# Reading a two-helix minibinder against a polyprenyl synthetase family protein

The surface in question is mostly helical. It has a greasy groove lined with leucine, isoleucine, valine and glycine, an exposed phenylalanine beside a cluster of acidic residues at one end, and a proline- and phenylalanine-containing loop at the other. It belongs to a polyprenyl synthetase family protein from Streptococcus, part of a family that builds isoprenoid chains; the sequence here may be a single domain. The binder is a 67-residue minibinder that lays two helices across this surface. Every structure and every binding effect below is a computer prediction, not a laboratory measurement.

Target sequence: SDEVINHLRQAGQLVGLAFQVRDDILDVTATFEEIGKTPQKDILAEKSTYPALMGLEASKVFLADSLNQAINELDQVAKQVPFSTEKIKEIIESLR

Starting binder sequence: SSDRRRRRREQKEILKEFIDDLKDNVDELVKSGDGDIDDDLVEEILEVIPEMEDQFKDILDDDDDDD

Structure prediction before any mutation:
């Protein structure tokens, strides 16, 4: 069914997105530790990263929401296809 | 820097584990043969998995050297 395939694609897209957001957050956090202060907005904006576009704290919320949504999409798949989701949810949680 | 490279490598492993778990689930569906699972649906899922794998590889393209 198209519904199952759409949920599966969404889960993958959300995991990929969360990966990109998480990597951006960790880069900004490492830069902050190196210079002892939060980088200026104009420096962040030149990199076109998620913290540059929405702010660091909003990016952290967005990451958590993306991971939660990916889990929900996989639960929708599991309602129609007998997938075991315990391990894959642990994998997603490791990105948190 | 080395911390960034290690982080990227760990994240590659996480994405690979995600894909491997999906593949294992599909393999079990095929082997079990039980239930109301349409063969066309199984084939569609098998097509989505490599799409997802390619997407993950593209995300990691910036540091594609393996040490």
């Amino acid at each position: 069914s198209d519904e199952v395939i759409n949920h599966l694609r969404q889960a993958g897209q959300l995991v990929g997105l969360a990966f990109q957001v998480r990597d951006d957050i960790l880069d900004v956090t490492a830069t902050f530790e190196e210079i002892g202060k939060t980088p200026q907005k104009d420096i962040l904006a030149e990199k076109s990263t998620y913290p540059a576009l929405m702010g660091l704290e909003a990016s952290k919320v967005f990451l958590a929401d993306s991971l939660n949504q990916a889990i929900n999409e996989l639960d929708q798949v599991a309602k129609q296809v007998p997938f075991s989701t315990e391990k894959i949810k642990e994998i997603i949680e490791s990105l948190r | 820097s080395s911390d960034r490279r290690r982080r990227r490598r760990e994240q590659k492993e996480i994405l690979k584990e995600f894909i491997d778990d999906l593949k294992d689930n599909v393999d079990e569906l095929v082997k079990s043969g039980d239930g109301d699972i349409d063969d066309d649906l199984v084939e569609e899922i098998l097509e989505v998995i490599p799409e997802m794998e390619d997407q993950f590889k593209d995300i990691l393209d910036d540091d594609d050297d393996d040490d």

In the starting model, the binder's helix 1 puts Arg4, Arg7 and Arg8 near the target's Asp23 and Asp27. Further along, Phe18 and Leu22 sit in the groove against target residues Val15, Ile88, Ile92 and Leu8, and Asn25, Val26 and Leu29 meet the loop around Phe83. Helix 2 lines the other side with Leu41, Ile45, Val48, Met52, Phe56 and Ile59, while Glu51 pairs with the target's Arg9. This design is the first running best.

## 1. Lysine in place of Arg7, phenylalanine in place of Leu22

This candidate underperforms the running best in silico by a wide margin, so the starting design stays. Arg7 had formed salt bridges with the target's Asp23 and Asp27 and lain against Leu26; Leu22 had filled space between Leu8 and Ile88. The new complex is not predicted reliably enough to read its contacts. Lysine keeps the positive charge, so the larger ring at 22 may be the harder change to absorb, but the pair was not separated.

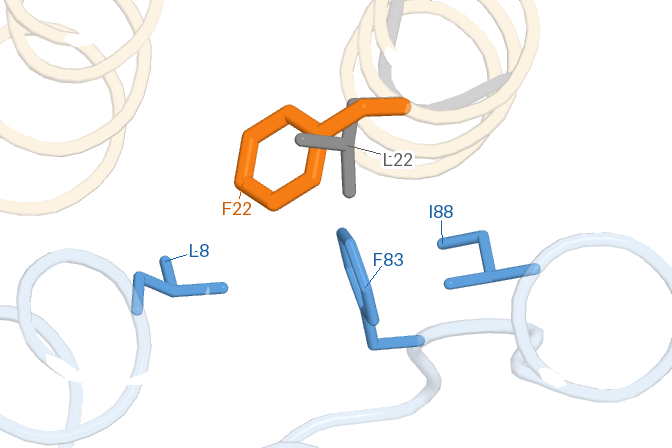
Phenylalanine in place of the binder's Leu22, with the old side chain gray, the new one orange, and target residues Leu8, Phe83 and Ile88 blue. These views use one predicted model apiece and draw its polar contacts as dashes; the text follows the consensus of the predictions, so the two can differ.

## 2. Histidine in place of Arg8

The calculation neither favors nor disfavors this candidate: it comes out level, and the starting design is kept. Arg8 made a salt bridge with the target's Asp23 and rested against it. Histidine replaces that with a hydrogen bond to the same aspartate. The binder's Asp63 also now lies near Asp23, like charge facing like. A polar partner for Asp23 seems to be enough here, though that is an inference.

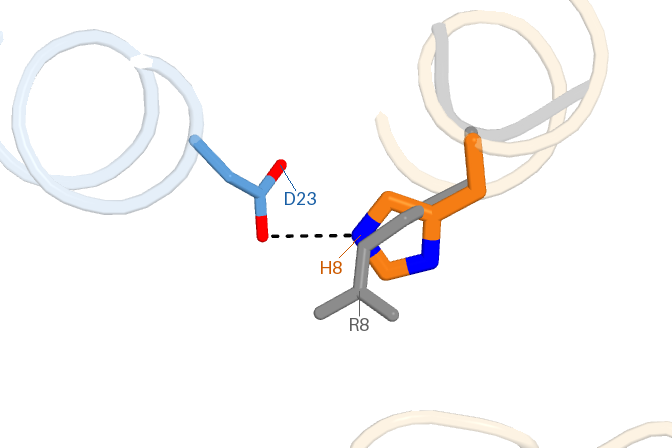
Histidine in place of the binder's Arg8, shown with target residue Asp23.

## 3. Histidine in place of Arg4, tryptophan in place of Asn25

By the model, this candidate is much less likely to bind, and the starting design remains the running best. Arg4 had a salt bridge with the target's Asp27. Asn25 touched Phe83 and hydrogen-bonded to the backbone of Ser84. No trustworthy placement comes back for either new side chain. Tryptophan is far bulkier than asparagine and cannot be assumed to keep that backbone bond, but the histidine could equally share the blame.

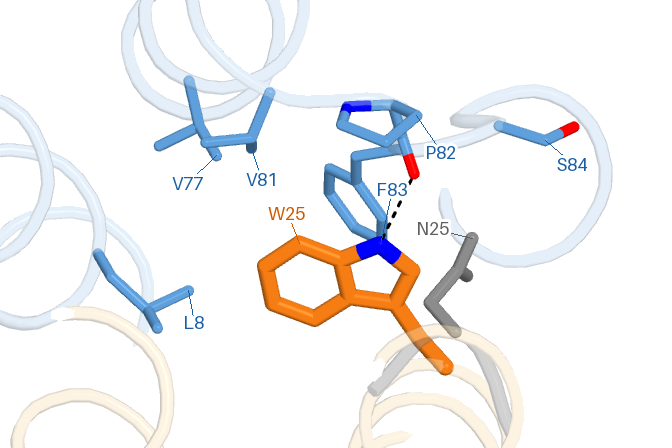
Tryptophan in place of the binder's Asn25, shown with target residues Leu8, Val77, Val81, Pro82, Phe83 and Ser84.

## 4. Histidine in place of Arg4, valine in place of Ile45

The calculation strongly disfavors this candidate; the starting design carries on. Arg4 again gives up the residue that paired with the target's Asp27, and Ile45, which had sat against Leu8 and Phe83, becomes slightly smaller. The predicted complex is too uncertain to show what replaces those contacts. Valine is a mild change, so weaker charge pairing at position 4 is a reasonable suspect, and no more than that.

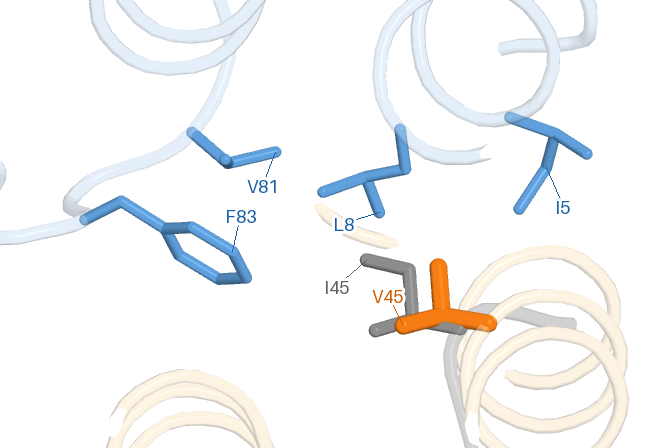
Valine in place of the binder's Ile45, shown with target residues Ile5, Leu8, Val81 and Phe83.

## 5. Glycine in place of Phe18, leucine in place of Ile37

In silico, this candidate falls far short of the running best, which is still the starting design. Phe18 had been buried against the target's Val15, Ile88 and Ile92, while Ile37, in the binder's loop, touched Pro82. The model no longer settles on a dependable arrangement. Glycine removes the whole ring from a greasy site, whereas leucine is close to isoleucine in size and character, so the loss at 18 probably matters more.

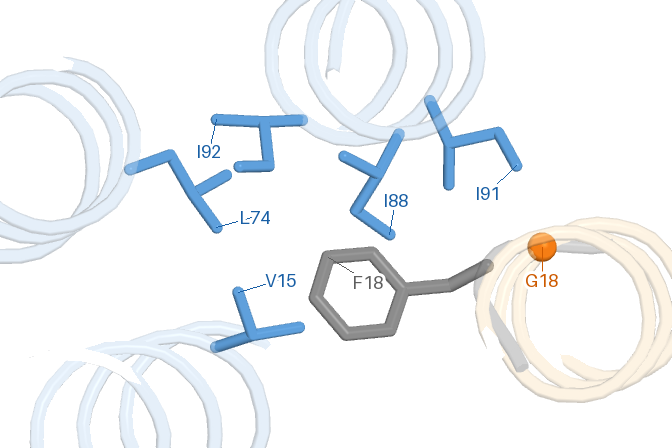
Glycine in place of the binder's Phe18, shown with target residues Val15, Leu74, Ile88, Ile91 and Ile92.

## 6. Asparagine in place of Asp21, methionine in place of Ile37

This candidate is about as likely to bind as the running best, by the model, and the starting design is retained. Asp21 lay against the target's Lys87; asparagine stays there and also reaches Ile88. Methionine keeps the contact with Pro82 and adds Val81. Since asparagine has no charge, a negative charge opposite Lys87 does not appear essential.

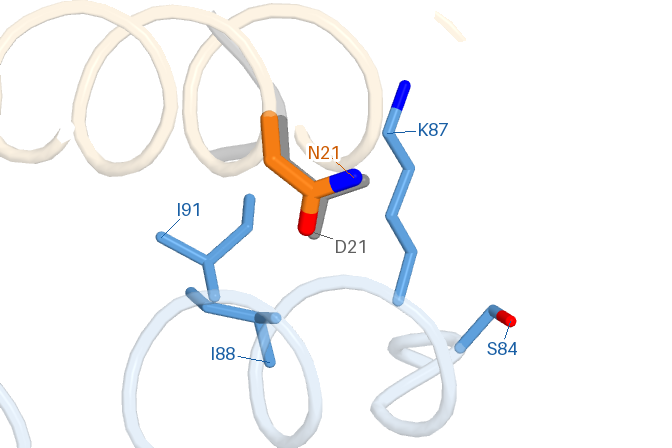
Asparagine in place of the binder's Asp21, shown with target residues Ser84, Lys87, Ile88 and Ile91.

## 7. Histidine in place of Asp34, isoleucine in place of Met52

This candidate outperforms the running best in silico and replaces it. The contacts do not explain why. Position 34, in the binder's loop, has no steady contact with the target before or after. Met52 sat against the target's Leu8 and Gly12, and isoleucine touches both only lightly. Elsewhere, Phe18 gains Gly12, while Leu22 loses Leu8 and Leu29 loses Phe83. The gain belongs to the pair.

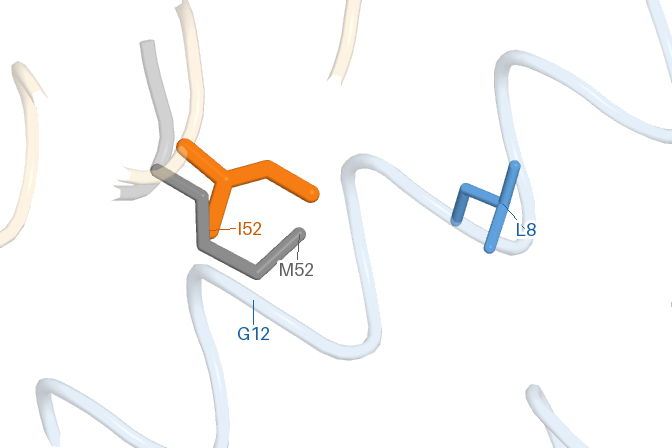
Isoleucine in place of the binder's Met52, shown with target residues Leu8 and Gly12.

## 8. Isoleucine in place of Leu41, glutamine in place of Glu44

The calculation disfavors this candidate, so the design with His34 and Ile52 stays on top. Leu41 had nestled against the target's Val4 and Ile5; isoleucine contacts Ser1 instead. Glu44 sat near Asp2, like charge beside like, and glutamine relieves that while still touching Ile5. Easing the repulsion does not rescue the candidate. The lost greasy contact at 41 is a plausible cause, though the two substitutions came together.

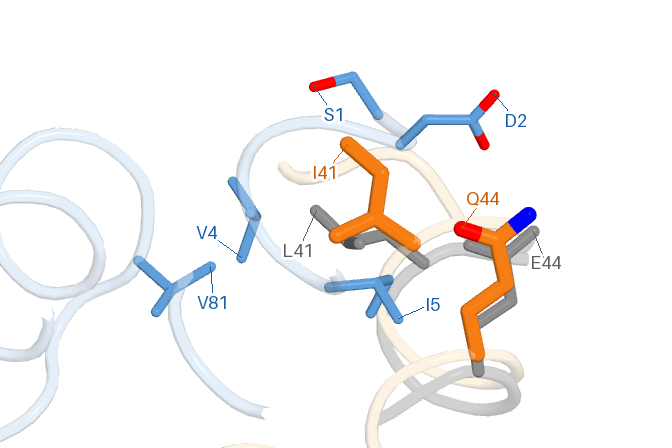
Isoleucine in place of the binder's Leu41 and glutamine in place of Glu44, shown with target residues Ser1, Asp2, Val4, Ile5 and Val81.

## 9. Asparagine in place of Gln11

The model sees no real difference between this candidate and the running best, which is left unchanged. Gln11 rested on the target's Phe19 and hydrogen-bonded to Arg22 and Asp23. Asparagine, one carbon shorter, keeps Phe19 and Arg22 but loses Asp23. That one hydrogen bond seems to carry little weight in the prediction.

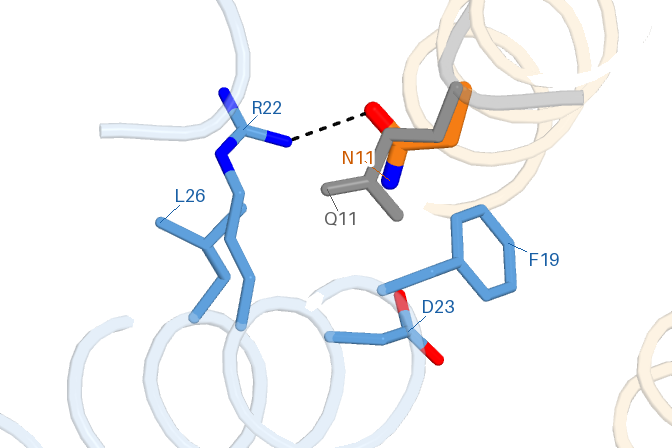
Asparagine in place of the binder's Gln11, shown with target residues Phe19, Arg22, Asp23 and Leu26.

## 10. Phenylalanine in place of both Leu60 and Asp63

The calculation favors this candidate, which becomes the running best. Neither Leu60 nor Asp63, near the end of helix 2, had a steady contact with the target. Now both rings lie against the target's Phe19, and Phe63 also reaches Asp23. Aromatic side chains suit an exposed phenylalanine, and losing a negative charge close to Asp23 may help too. Which of the two contributes more is unknown.

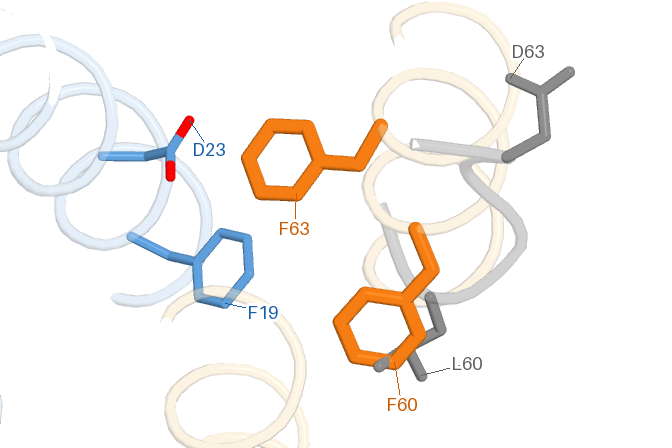
Phenylalanine in place of the binder's Leu60 and Asp63, with the old binder laid onto the new pose and target residues Phe19 and Asp23 shown.

## 11. Phenylalanine in place of Leu15

By the model, this candidate is less likely to bind, and the design with Phe60 and Phe63 is kept. Leu15 touched the target's Phe19, and the new ring does as well. Around it, Ile14 and Phe56 gain Phe19 and Ile52 gains Leu8, but Gln11 loses its bond to Asp23, Phe18 loses Gly12 and Ile45 loses Leu8. The extra bulk may be pushing neighbors out of place.

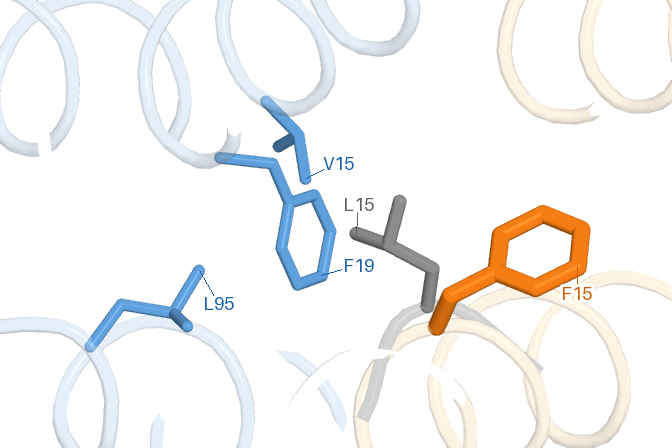
Phenylalanine in place of the binder's Leu15, shown with target residues Val15, Phe19 and Leu95.

## 12. Isoleucine in place of Asp21, phenylalanine in place of Val26

This candidate underperforms heavily in silico, leaving the running best as it was. Isoleucine keeps the contacts of Asp21 with the target's Lys87 and Ile88 and adds Ile91. Phenylalanine keeps Phe83 and adds Leu8. The local contacts therefore grow, yet Phe18 and Phe56 lose Gly12, and Ile45 trades Leu8 for Ile5. Crowding by the larger side chains could account for this, but the two effects cannot be told apart.

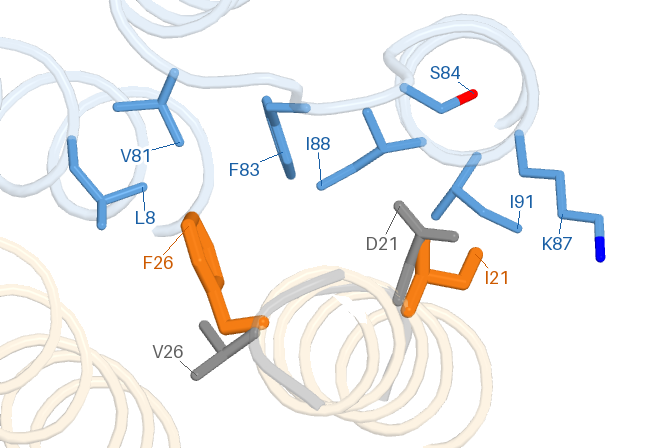
Isoleucine in place of the binder's Asp21 and phenylalanine in place of Val26, shown with target residues Leu8, Val81, Phe83, Ser84, Lys87, Ile88 and Ile91.

## 13. Glycine in place of Leu15

This candidate is more likely to bind than the running best, by the model, and takes its place. The contact between Leu15 and the target's Phe19 all but disappears. Gln11 now hydrogen-bonds to the backbone of Phe19, and Leu22 and Ile52 both gain Leu8. In exchange, Arg7 loses its salt bridge with Asp23, Gln11 its bond to Asp23, and Phe18 its contact with Gly12. Less bulk at 15 may let neighbors settle better, which also fits the result with phenylalanine. Glycine usually loosens helices, so this result deserves some caution.

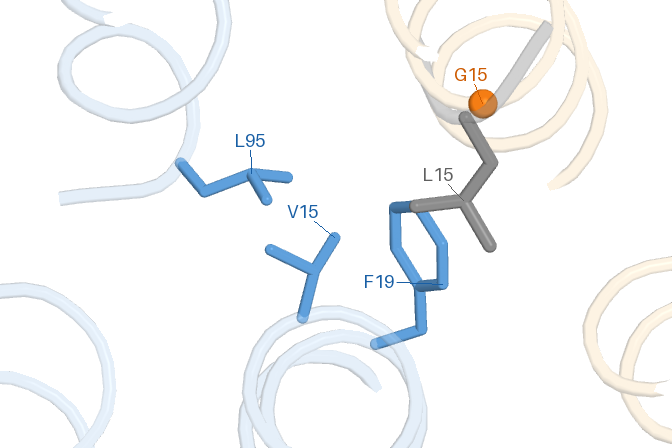
Glycine in place of the binder's Leu15, shown with target residues Val15, Phe19 and Leu95.

## 14. Isoleucine in place of Phe18, leucine in place of Val48

The calculation puts this candidate on a par with the running best, and the design with Gly15 is retained. Phe18 had contacted the target's Val15, Ile88 and Ile92; isoleucine meets Ile88 and Ile91. Leucine at 48 keeps Leu8 and swaps Ile5 for Arg9. Asp21 loses Lys87, Leu22 loses Leu8, and Glu51 no longer rests against Arg9. Both new side chains remain greasy, which may be why the prediction holds level.

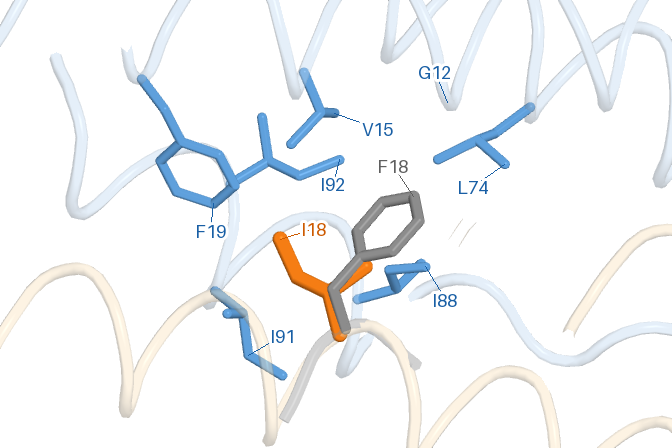
Isoleucine in place of the binder's Phe18, shown with target residues Gly12, Val15, Phe19, Leu74, Ile88, Ile91 and Ile92.

## 15. Glutamate in place of Phe18, leucine in place of Ile59

In silico, this candidate does far worse than the running best, which does not change. Phe18 occupied the same greasy pocket of Val15, Ile88 and Ile92, and Ile59 touched the target's Gly16 and Gln20. The prediction offers no reliable contacts for the replacements. Leucine is a close match for isoleucine, so a charged glutamate among hydrophobic residues is the likelier problem, though not an isolated one.

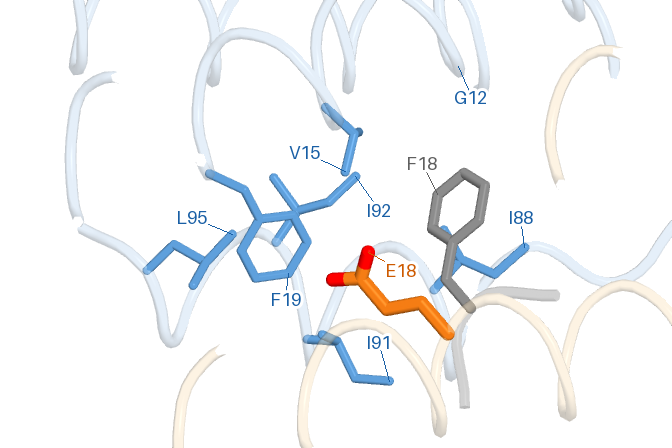
Glutamate in place of the binder's Phe18, shown with target residues Gly12, Val15, Phe19, Ile88, Ile91, Ile92 and Leu95.

## 16. Asparagine in place of Leu41, leucine in place of Val48

The calculation disfavors this candidate by a wide margin, and the design with Gly15 stays the running best. Leu41 had covered the target's Val4 and Ile5; asparagine touches Ser1 and Ile5. Leucine at 48 again exchanges Ile5 for Arg9. Phe18 gains Gly12, Leu22 swaps Leu8 for Phe83, and Asn25 gains a contact with Ser84, while Val26 loses Phe83 and Ile37 loses Pro82. Leucine at 48 was also present in the candidate with Ile18, which held level, so a polar side chain at 41 is the main suspect.

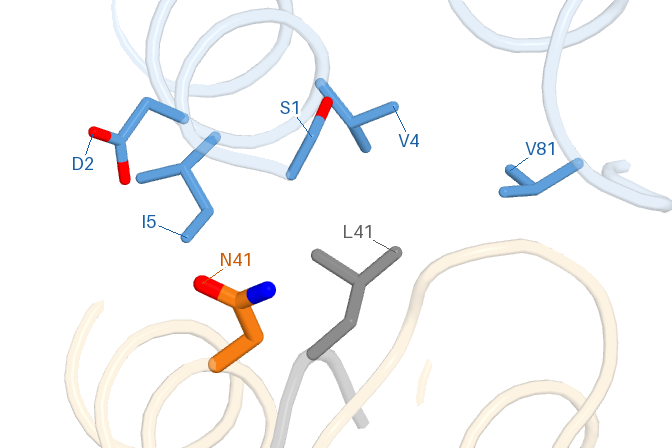
Asparagine in place of the binder's Leu41, shown with target residues Ser1, Asp2, Val4, Ile5 and Val81.

## The best design

The overall best is the candidate with Gly15. It carries five substitutions relative to the start: Gly15, His34, Ile52, Phe60 and Phe63. The model ranks it far above the starting design and predicts its interface with confidence.

Final binder sequence: SSDRRRRRREQKEIGKEFIDDLKDNVDELVKSGHGDIDDDLVEEILEVIPEIEDQFKDIFDDFDDDD

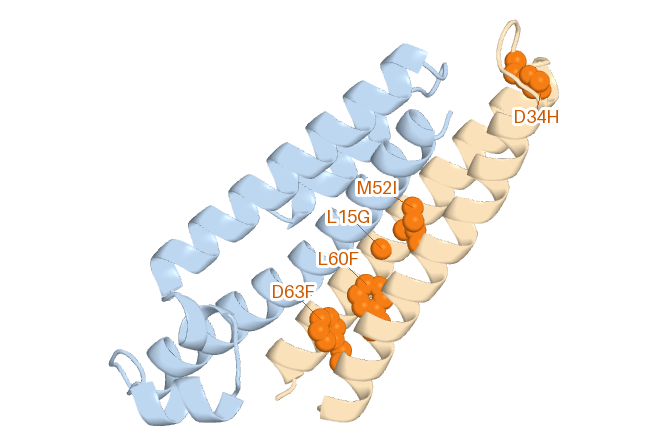
The whole final complex, with the target pale blue, the binder pale orange, and the side chains that differ from the start shown as orange spheres.

## What this target wants from a binder

The predictions favor a greasy core. Position 18 faces the target's Val15, Ile88 and Ile92 and appears to need a hydrophobic side chain: isoleucine held level, while the candidates with glycine or glutamate fell far behind, each alongside a second substitution. Position 41, over Val4 and Ile5, seems best left as leucine, since the candidates with isoleucine and asparagine both lost ground, again in pairs.

Near the target's Phe19, the predictions favor aromatic side chains at 60 and 63, tested only together, but little bulk at 15, where glycine beat leucine and phenylalanine did worse. Close to Asp23 and Asp27, positive or polar side chains fit. Histidine is tolerated at 8, and asparagine at 11. Arg4 is worth keeping, because both candidates that lost it did badly, although neither tested it alone.

At the loop end, Asn25 contacts Phe83 and the backbone of Ser84, and large rings at 22, 25 or 26 are a risk: every candidate with one fell far behind, always with a partner change. Position 21 tolerates asparagine, at least alongside methionine at 37. The benefit of His34 with Ile52 remains unexplained, so it is better treated as a result than as a rule.